Q: The target is the UPF0033 domain-containing protein from unclassified Candidatus Rokubacteria.

Target sequence: MPTVAPRKIDCVGLFCPVPILRVRDALRQMGAGQVLEMVSDDPAAPADMASFLARSGHELLATDRDGTVFRFVVRKSR

Starting antibody Fv, with each chain numbered sequentially: VH: QVQLQQSGTELVMPGASVKMSCKASGYSFKNSIMHWVKQRPGQGLEWIGSIFPLVRTISHNEKFKGKATLTVDESSSTAYMQLSSLTSEDSAVYFCSREDITNIKEDYWGQGTSVTVSS VL: DIVLTQSPAILSVSPGERVSFSCRASQNVGRFLHWYQQRTNESPRLIIKYANNLISGIPSRFSGSGSGTDFTLSINSVESEDIADYYCQQDLNTPPTFGGGTKLELK

Here is the predicted structure of the unmutated complex.
Amino acid sequence: MPTVAPRKIDCVGLFCPVPILRVRDALRQMGAGQVLEMVSDDPAAPADMASFLARSGHELLATDRDGTVFRFVVRKSR
Amino acid sequence: QVQLQQSGTELVMPGASVKMSCKASGYSFKNSIMHWVKQRPGQGLEWIGSIFPLVRTISHNEKFKGKATLTVDESSSTAYMQLSSLTSEDSAVYFCSREDITNIKEDYWGQGTSVTVSS
Amino acid sequence: DIVLTQSPAILSVSPGERVSFSCRASQNVGRFLHWYQQRTNESPRLIIKYANNLISGIPSRFSGSGSGTDFTLSINSVESEDIADYYCQQDLNTPPTFGGGTKLELK
């Protein structure tokens, strides 16, 4: 199925653990080296993503913040 | 300084093909998605497709599958788009545009390549 | 495809006035809605990303708001250099799509 990289997930309005679960589930459906972008306004998202990435080994390519909205760009490892 | 330099105006016959280029300079090619956009007068803007060199992924608007072929030469930091089986509907300005996935505060567009398909 | 409907097609204003541009999506695009400016004979340029993130070099008189299906671009005090076409664009779903545009002109 042709897809535009990165795959994009809107998690604004969702709270722990839902944003991280959606990231995990999306990454499971992706191939190694593919890129995921997620946006969230959950204050816990930066810490939860850091913990998730440390455990899973996926690479954080970029992170940004604008007010209460956080953005994460992740590359799937293996 | 980031620049996208597109190839020059094309005057072509119906049924022919044209290959245009978009040469990037002044930035890392790795984290950039190169997009191609068509603009006809009165038709607005239409996304053709994109190429992401980091992951070797090409995506097309279904409308342009078979019409547009996207390639990249990483050693020269140049993206290419070939349009085939040209008709008058393909007469337009074609832009390349860089999306930097690591810096949402920046945006870069080429100057456009004008294609005119004569009758 | 997700259809983006911009209204009105033309906005005529005097310098110094506040103006707002409307963009409505046929489906929920979350925060994946971006705004472009295109002056006559120029390439489009991104002015707002993710509904409300102002791009470097764009004057602070520009702002964006909205989420989901209803989005607004605002200029709080229009200047002559702001005369252009304005497009919204979504890239949550493939293909990314643009609205039909709103032309800003001076009275």

A: All structures and binding changes here are computed predictions, not measurements.

Q: The first design changes light-chain Phe32 to His and Leu92 to Ala. Phe32 rests against target Lys8, Ile9, Asp10, Glu37 and Val39, and Leu92 against Lys8. What happens?

A: Predicted affinity falls sharply, and no reliable pose emerges. Both replacements offer less nonpolar surface, which may weaken the packing around target Lys8.

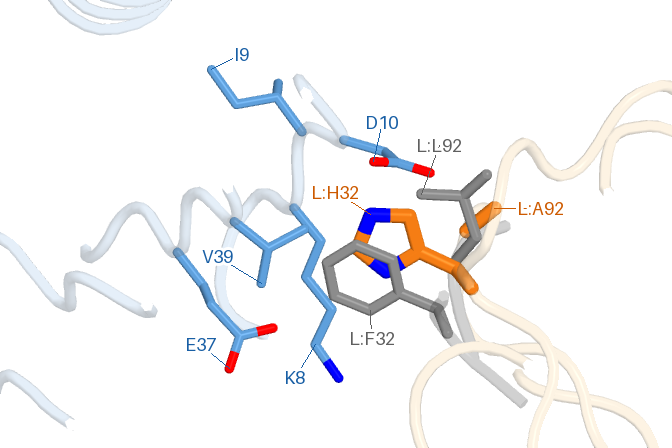
Light-chain Phe32 to His and Leu92 to Ala near target Lys8, Asp10 and Val39, with old side chains gray, new ones orange and target residues blue. These views use one predicted model apiece and draw its polar contacts as dashes; the discussion ignores those that don't recur across predictions.

Q: Next come light-chain Phe32 to Tyr, heavy-chain Thr102 to Ile and heavy-chain Ile104 to Asp. Thr102 touches target Ala62, and Ile104 target Asp64 and Arg71.

A: These are predicted to diminish binding greatly, leaving the pose uncertain. An aspartate beside target Asp64 could be repelled, though no substitution is isolated.

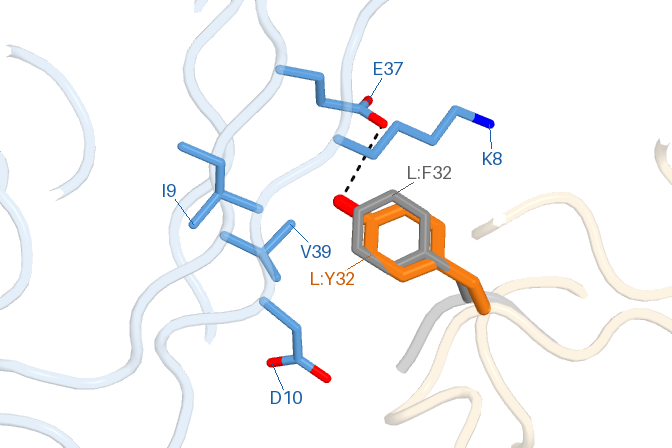
Light-chain Phe32 to Tyr near target Lys8, Ile9, Asp10, Glu37 and Val39.

Q: What about heavy-chain Ser50 to Asp, Phe52 to Glu and Thr102 to Arg? Ser50 has no steady contact, Phe52 meets target Val35, and Thr102 target Ala62.

A: They are expected to reduce affinity severely, with no dependable pose. Placing charges against nonpolar target residues is plausibly costly.

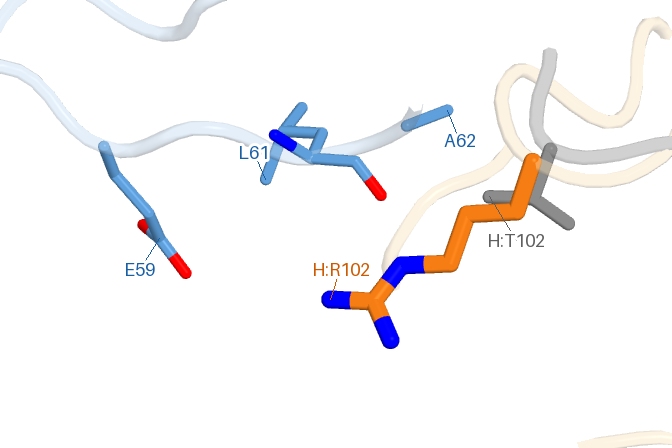
Heavy-chain Thr102 to Arg near target Glu59, Leu61 and Ala62.

Q: And heavy-chain Phe52 to Ile alone, at that contact with target Val35?

A: Predicted affinity falls steeply, and the antibody cannot be placed with confidence. Isoleucine is also hydrophobic, so the ring's size or flat shape probably matters.

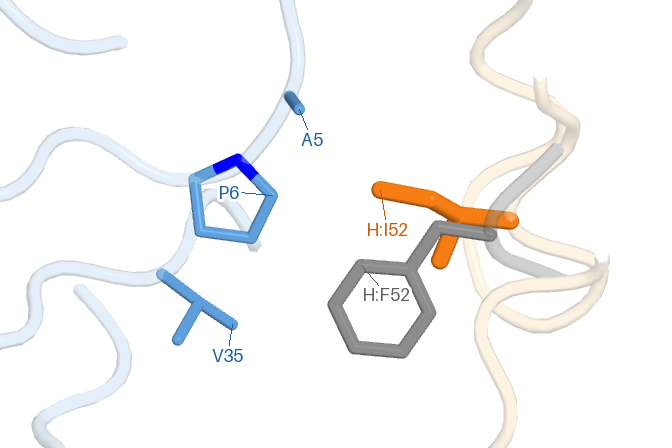
Heavy-chain Phe52 to Ile near target Ala5, Pro6 and Val35.

Q: Heavy-chain Leu54 lies against target Arg75. How does Leu54 to Val fare?

A: It is predicted to diminish binding greatly. The pose is unresolved, but valine may be too short to fill the space.

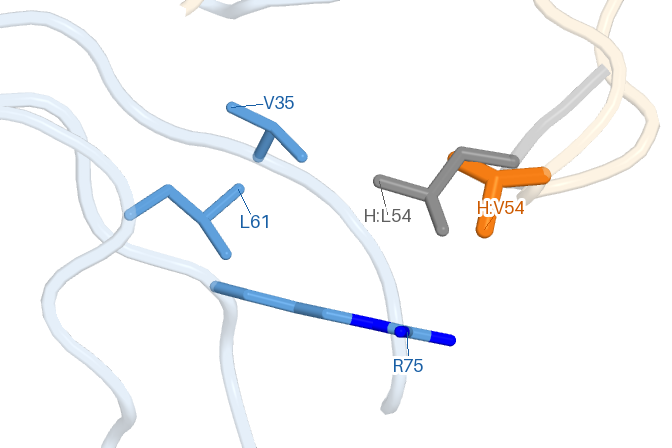
Heavy-chain Leu54 to Val, overlaid on the earlier pose, near target Val35, Leu61 and Arg75.

Q: Consider heavy-chain Thr57 to Glu with light-chain Tyr50 to Phe and Asp91 to Phe. Thr57 grazes target Thr3, Tyr50 hydrogen-bonds to target Glu37 and Arg71, and Asp91 forms a salt bridge with target Lys8.

A: Predicted affinity falls a long way, without a trustworthy pose. Phenylalanine supplies neither the hydroxyl nor the negative charge, a likely explanation.

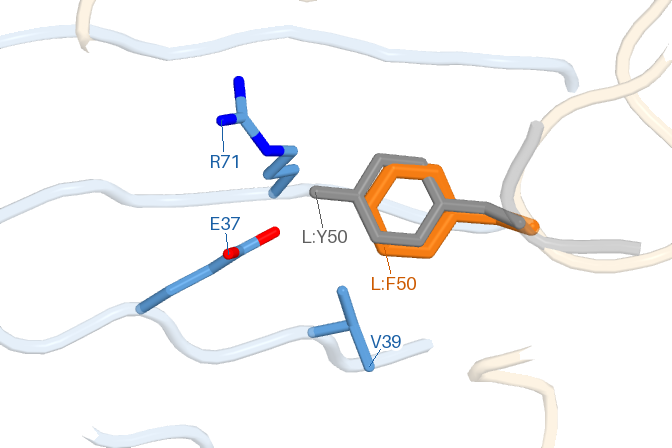
Light-chain Tyr50 to Phe, overlaid on the earlier pose, near target Glu37, Val39 and Arg71.

Q: What does heavy-chain Ile104 to Phe do? The isoleucine contacts target Asp64 and Arg71.

A: It is expected to enhance affinity, and this design becomes the reference. Phe104 spreads across target Asp64, Arg65, Asp66, Val69 and Arg71, and its backbone hydrogen-bonds to Asp64. Heavy-chain Glu99 and Asp100 gain polar contacts with target Arg71, while light-chain Tyr50 loses its hydrogen bond there. The broader ring probably covers this surface better.

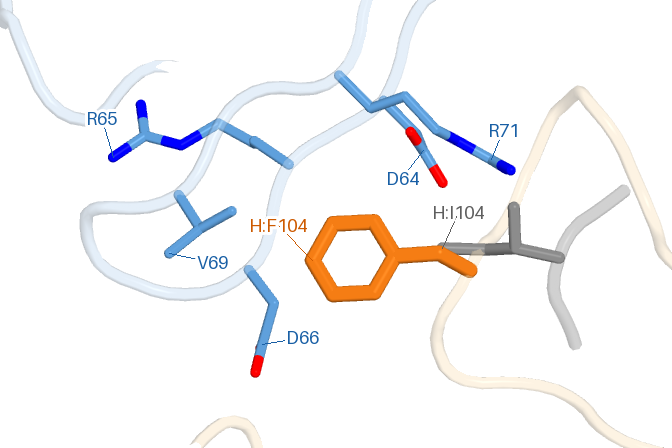
Heavy-chain Ile104 to Phe near target Asp64, Arg65, Asp66, Val69 and Arg71.

Q: On that reference, take heavy-chain Asn103 to His and light-chain Asp91 to Gly. Asn103 has a backbone hydrogen bond to target Asp64, and Asp91 pairs with target Lys8.

A: The two are expected to reduce affinity sharply, and no convincing pose results. Losing the salt bridge is again a suspect, though the histidine may contribute.

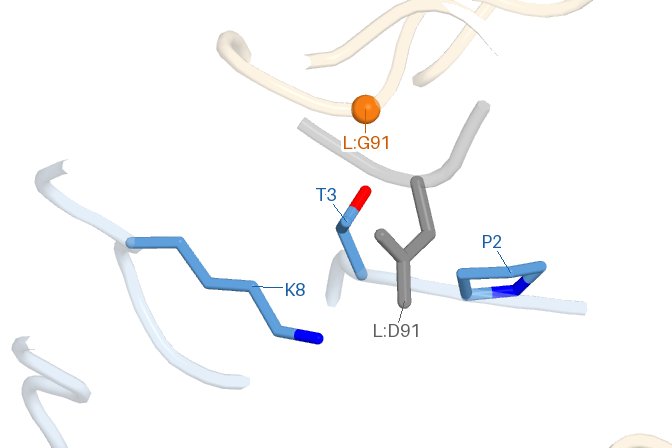
Light-chain Asp91 to Gly near target Pro2, Thr3 and Lys8.

Q: Now heavy-chain Thr102 to Glu joins light-chain Gly30 to His and Asn53 to Arg. All make only glancing contacts: Thr102 around target Ala62 and Asp64, Gly30 with target Asp10, and Asn53 with target Asp66 and Val69.

A: Predicted affinity falls. His30 settles against target Asp10 and Arg53 forms a salt bridge with target Asp66, but the pose shifts, and heavy-chain Phe52 and Leu54 leave target Leu61. Glu102 gains nothing, and its charge may sit poorly near target Asp64.

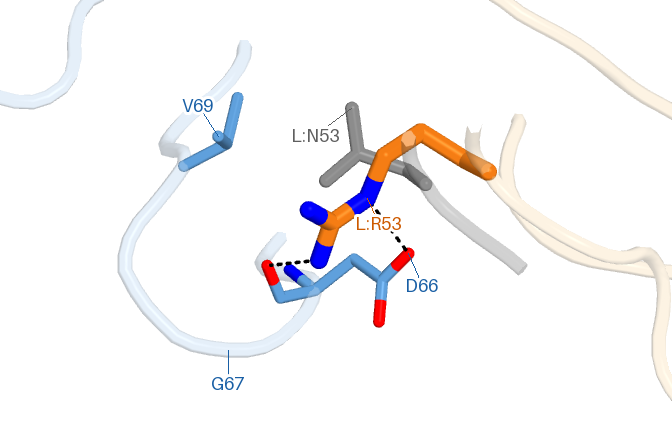
Light-chain Asn53 to Arg near target Asp66, Gly67 and Val69.

Q: How about light-chain Gly30 to His with Arg31 to Leu? Gly30 brushes target Asp10, while Arg31 contacts target Asp10 and Val12 and has a backbone hydrogen bond to Asp10.

A: This pair is predicted to diminish binding greatly. No pose is firm enough for contacts to explain why.

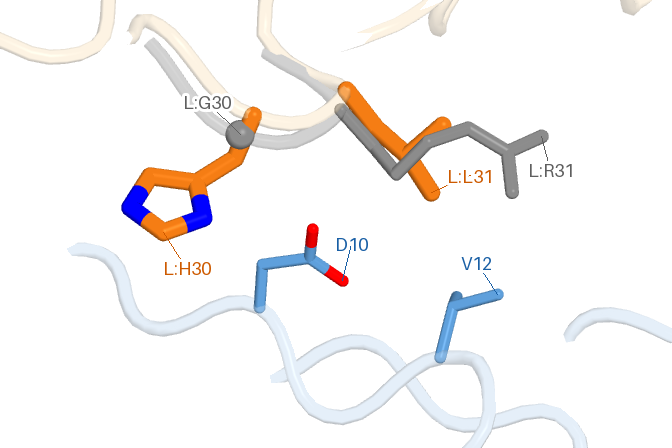
Light-chain Gly30 to His and Arg31 to Leu near target Asp10 and Val12.

Q: Next are light-chain Phe32 to Tyr and Tyr50 to Ile. Phe32 covers target Lys8, Ile9, Asp10 and Val39. Tyr50 hydrogen-bonds to target Glu37 and touches Val39 and Arg71.

A: Predicted affinity falls heavily, with the pose in doubt. Isoleucine cannot keep that hydrogen bond, and an added hydroxyl may crowd position 32.

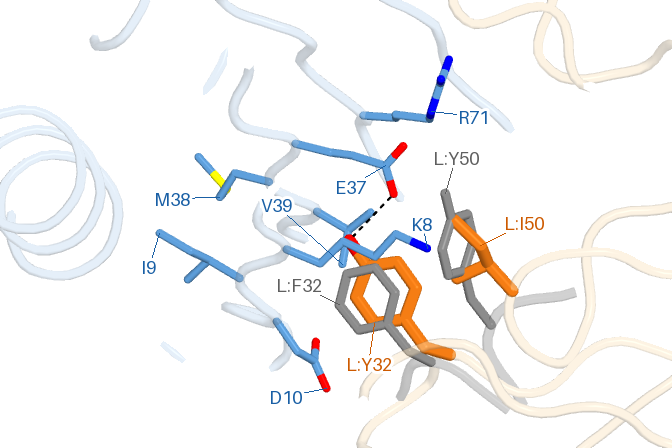
Light-chain Phe32 to Tyr and Tyr50 to Ile near target Lys8, Asp10, Glu37, Val39 and Arg71.

Q: What of heavy-chain Asn31 to Lys and Asp100 to Ser, plus light-chain Arg31 to Leu? Asn31 has no steady partner, Asp100's backbone bonds to target Arg71, and Arg31 meets target Asp10 and Val12.

A: Together they are expected to reduce affinity greatly. Without a reliable pose, the cause stays unclear.

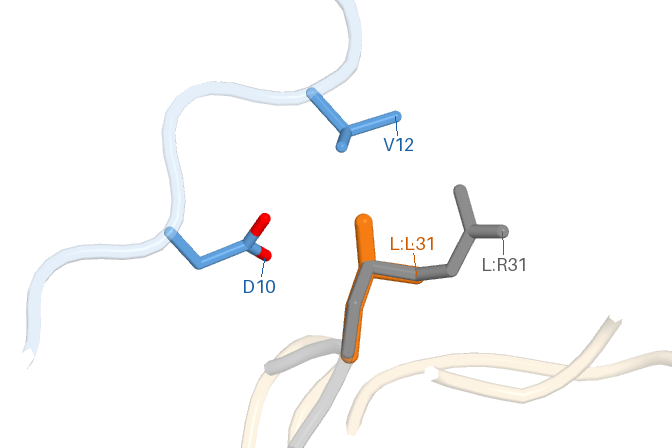
Light-chain Arg31 to Leu, overlaid on the earlier pose, near target Asp10 and Val12.

Q: Suppose heavy-chain Leu54 to Ile accompanies light-chain Gly30 to His and Asn53 to Arg. Leu54 now rests on target Leu61, Gly30 skims target Asp10, and Asn53 target Asp66 and Val69.

A: Predicted affinity rises, making this the reference. Ile54 makes a backbone hydrogen bond to target Arg75, and His30 leans on target Asp10. Arg53 forms a salt bridge with target Asp66, hydrogen-bonds to its backbone and touches target Val69. The same light-chain pair appeared with heavy-chain Glu102, so the difference presumably lies in omitting that glutamate, adding Ile54, or both.

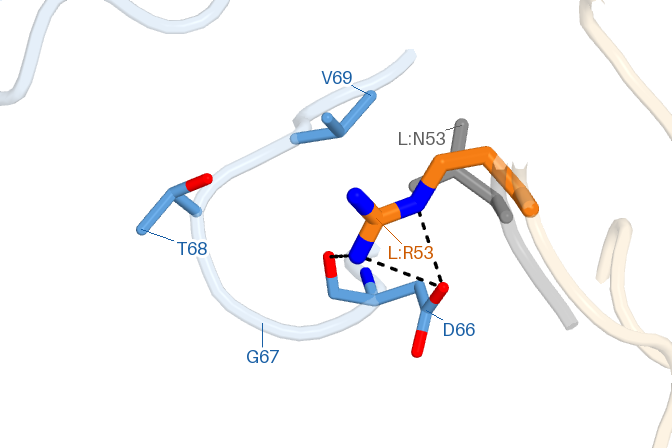
Light-chain Asn53 to Arg near target Asp66, Gly67, Thr68 and Val69.

Q: From there, what about heavy-chain Ile101 to Leu and light-chain Leu92 to Asp? Ile101 touches target Ala62 and has a backbone bond to target Arg71. Leu92 only grazes target Lys8.

A: They are predicted to diminish binding. Leu101 keeps the bond but loses target Ala62, and Asp92 forms no salt bridge with target Lys8. Isoleucine's branching may fit better, though either substitution could be responsible.

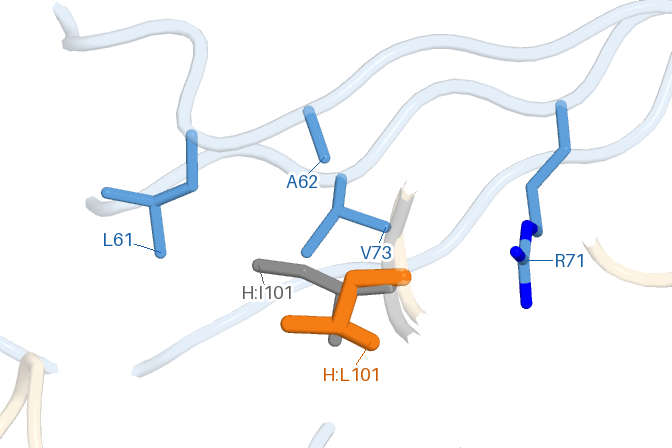
Heavy-chain Ile101 to Leu near target Leu61, Ala62, Arg71 and Val73.

Q: Take heavy-chain Arg56 to Val, Ile58 to Gln and Phe104 to Gln. Arg56 and Ile58 contact target Met1, Ile58 shares a backbone bond with target Pro2, and Phe104 covers target Asp64, Arg65, Asp66 and Arg71.

A: Predicted affinity falls drastically, and the modelled placement is unreliable. Packing probably suffers at both sites.

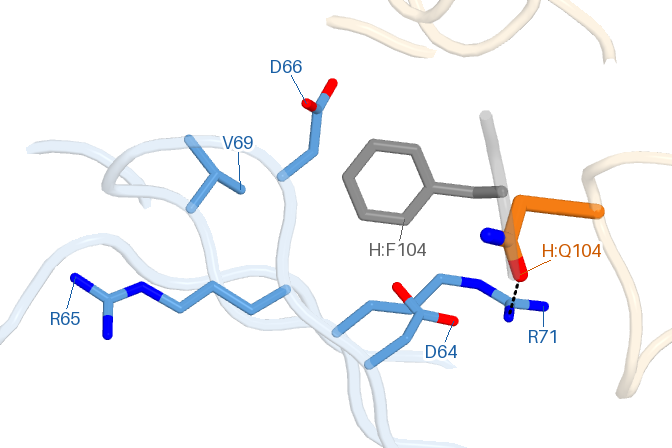
Heavy-chain Phe104 to Gln near target Asp64, Arg65, Asp66, Val69 and Arg71.

Q: And heavy-chain Phe104 to Ile with light-chain His30 to Gly? Phe104 holds that same patch, and His30 touches target Asp10.

A: These reversions are expected to reduce affinity greatly. The pose shifts, Ile104 retains only target Arg71, and Gly30 scarcely reaches target Asp10. Heavy-chain Ile58 also loses target Met1 and Pro2. The larger side chains apparently help seat the antibody.

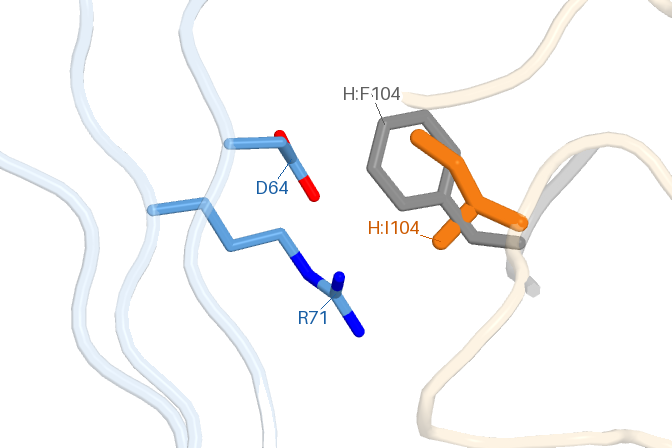
Heavy-chain Phe104 to Ile, with the old binder overlaid on the new pose, near target Asp64 and Arg71.

Q: What about heavy-chain Asp100 to Ser and light-chain Arg31 to Leu? Asp100's backbone bonds to target Arg71. Arg31 touches target Asp10 and Val12, with a salt bridge and a backbone bond to Asp10.

A: The pair is predicted to boost binding and is carried forward. Both backbone bonds survive, and Leu31 gives up the salt bridge but adds target Val39, suggesting that nonpolar packing compensates. Predicted affinity falls when these substitutions accompany heavy-chain Lys31 on the earlier reference, so context seems to matter.

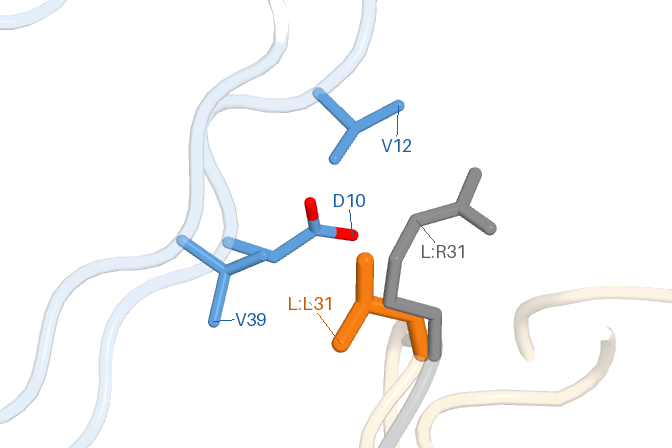
Light-chain Arg31 to Leu near target Asp10, Val12 and Val39.

Q: Which design is best overall?

A: This last one, with a confidently modelled interface and predicted affinity far above the start. It carries heavy-chain Leu54 to Ile, Asp100 to Ser and Ile104 to Phe, and light-chain Gly30 to His, Arg31 to Leu and Asn53 to Arg.

Final sequence: VH: QVQLQQSGTELVMPGASVKMSCKASGYSFKNSIMHWVKQRPGQGLEWIGSIFPIVRTISHNEKFKGKATLTVDESSSTAYMQLSSLTSEDSAVYFCSRESITNFKEDYWGQGTSVTVSS VL: DIVLTQSPAILSVSPGERVSFSCRASQNVHLFLHWYQQRTNESPRLIIKYANRLISGIPSRFSGSGSGTDFTLSINSVESEDIADYYCQQDLNTPPTFGGGTKLELK

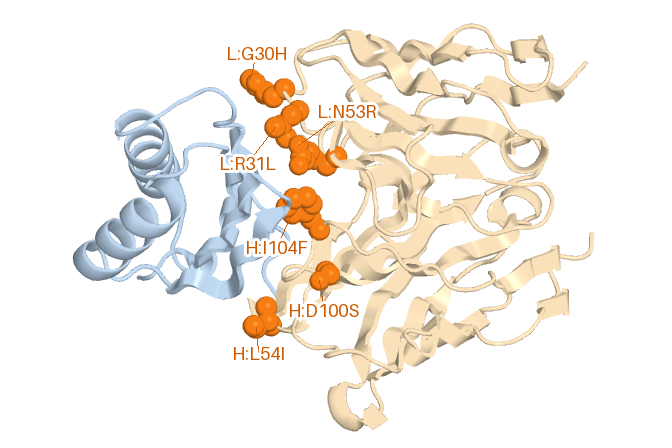
The final complex, with the target pale blue, the binder pale orange and the side chains that differ from the start as orange spheres.

Q: What does this target want from a binder?

A: The predictions favor aromatic rings at heavy-chain 104, over target Asp64 to Asp66 and Arg71, and at heavy-chain 52, against target Val35. Single substitutions support both. They also favor a leucine-sized residue at heavy-chain 54.

Evidence from combined substitutions points to light-chain Phe32 over target Lys8 to Asp10, Tyr50 bonding to target Glu37, acidic Asp91 at target Lys8 and basic Arg53 at target Asp66. Light-chain His30 and Leu31 cover target Asp10 and Val12, while heavy-chain Ser100, Ile101, Asn103 and Phe104 supply backbone bonds to target Arg71 and Asp64.

The predictions disfavor replacing those rings or shortening heavy-chain 54 and, less certainly, removing the light-chain Tyr50 hydroxyl or Asp91 charge, or placing acids at heavy-chain 102 or 104 near target Asp64.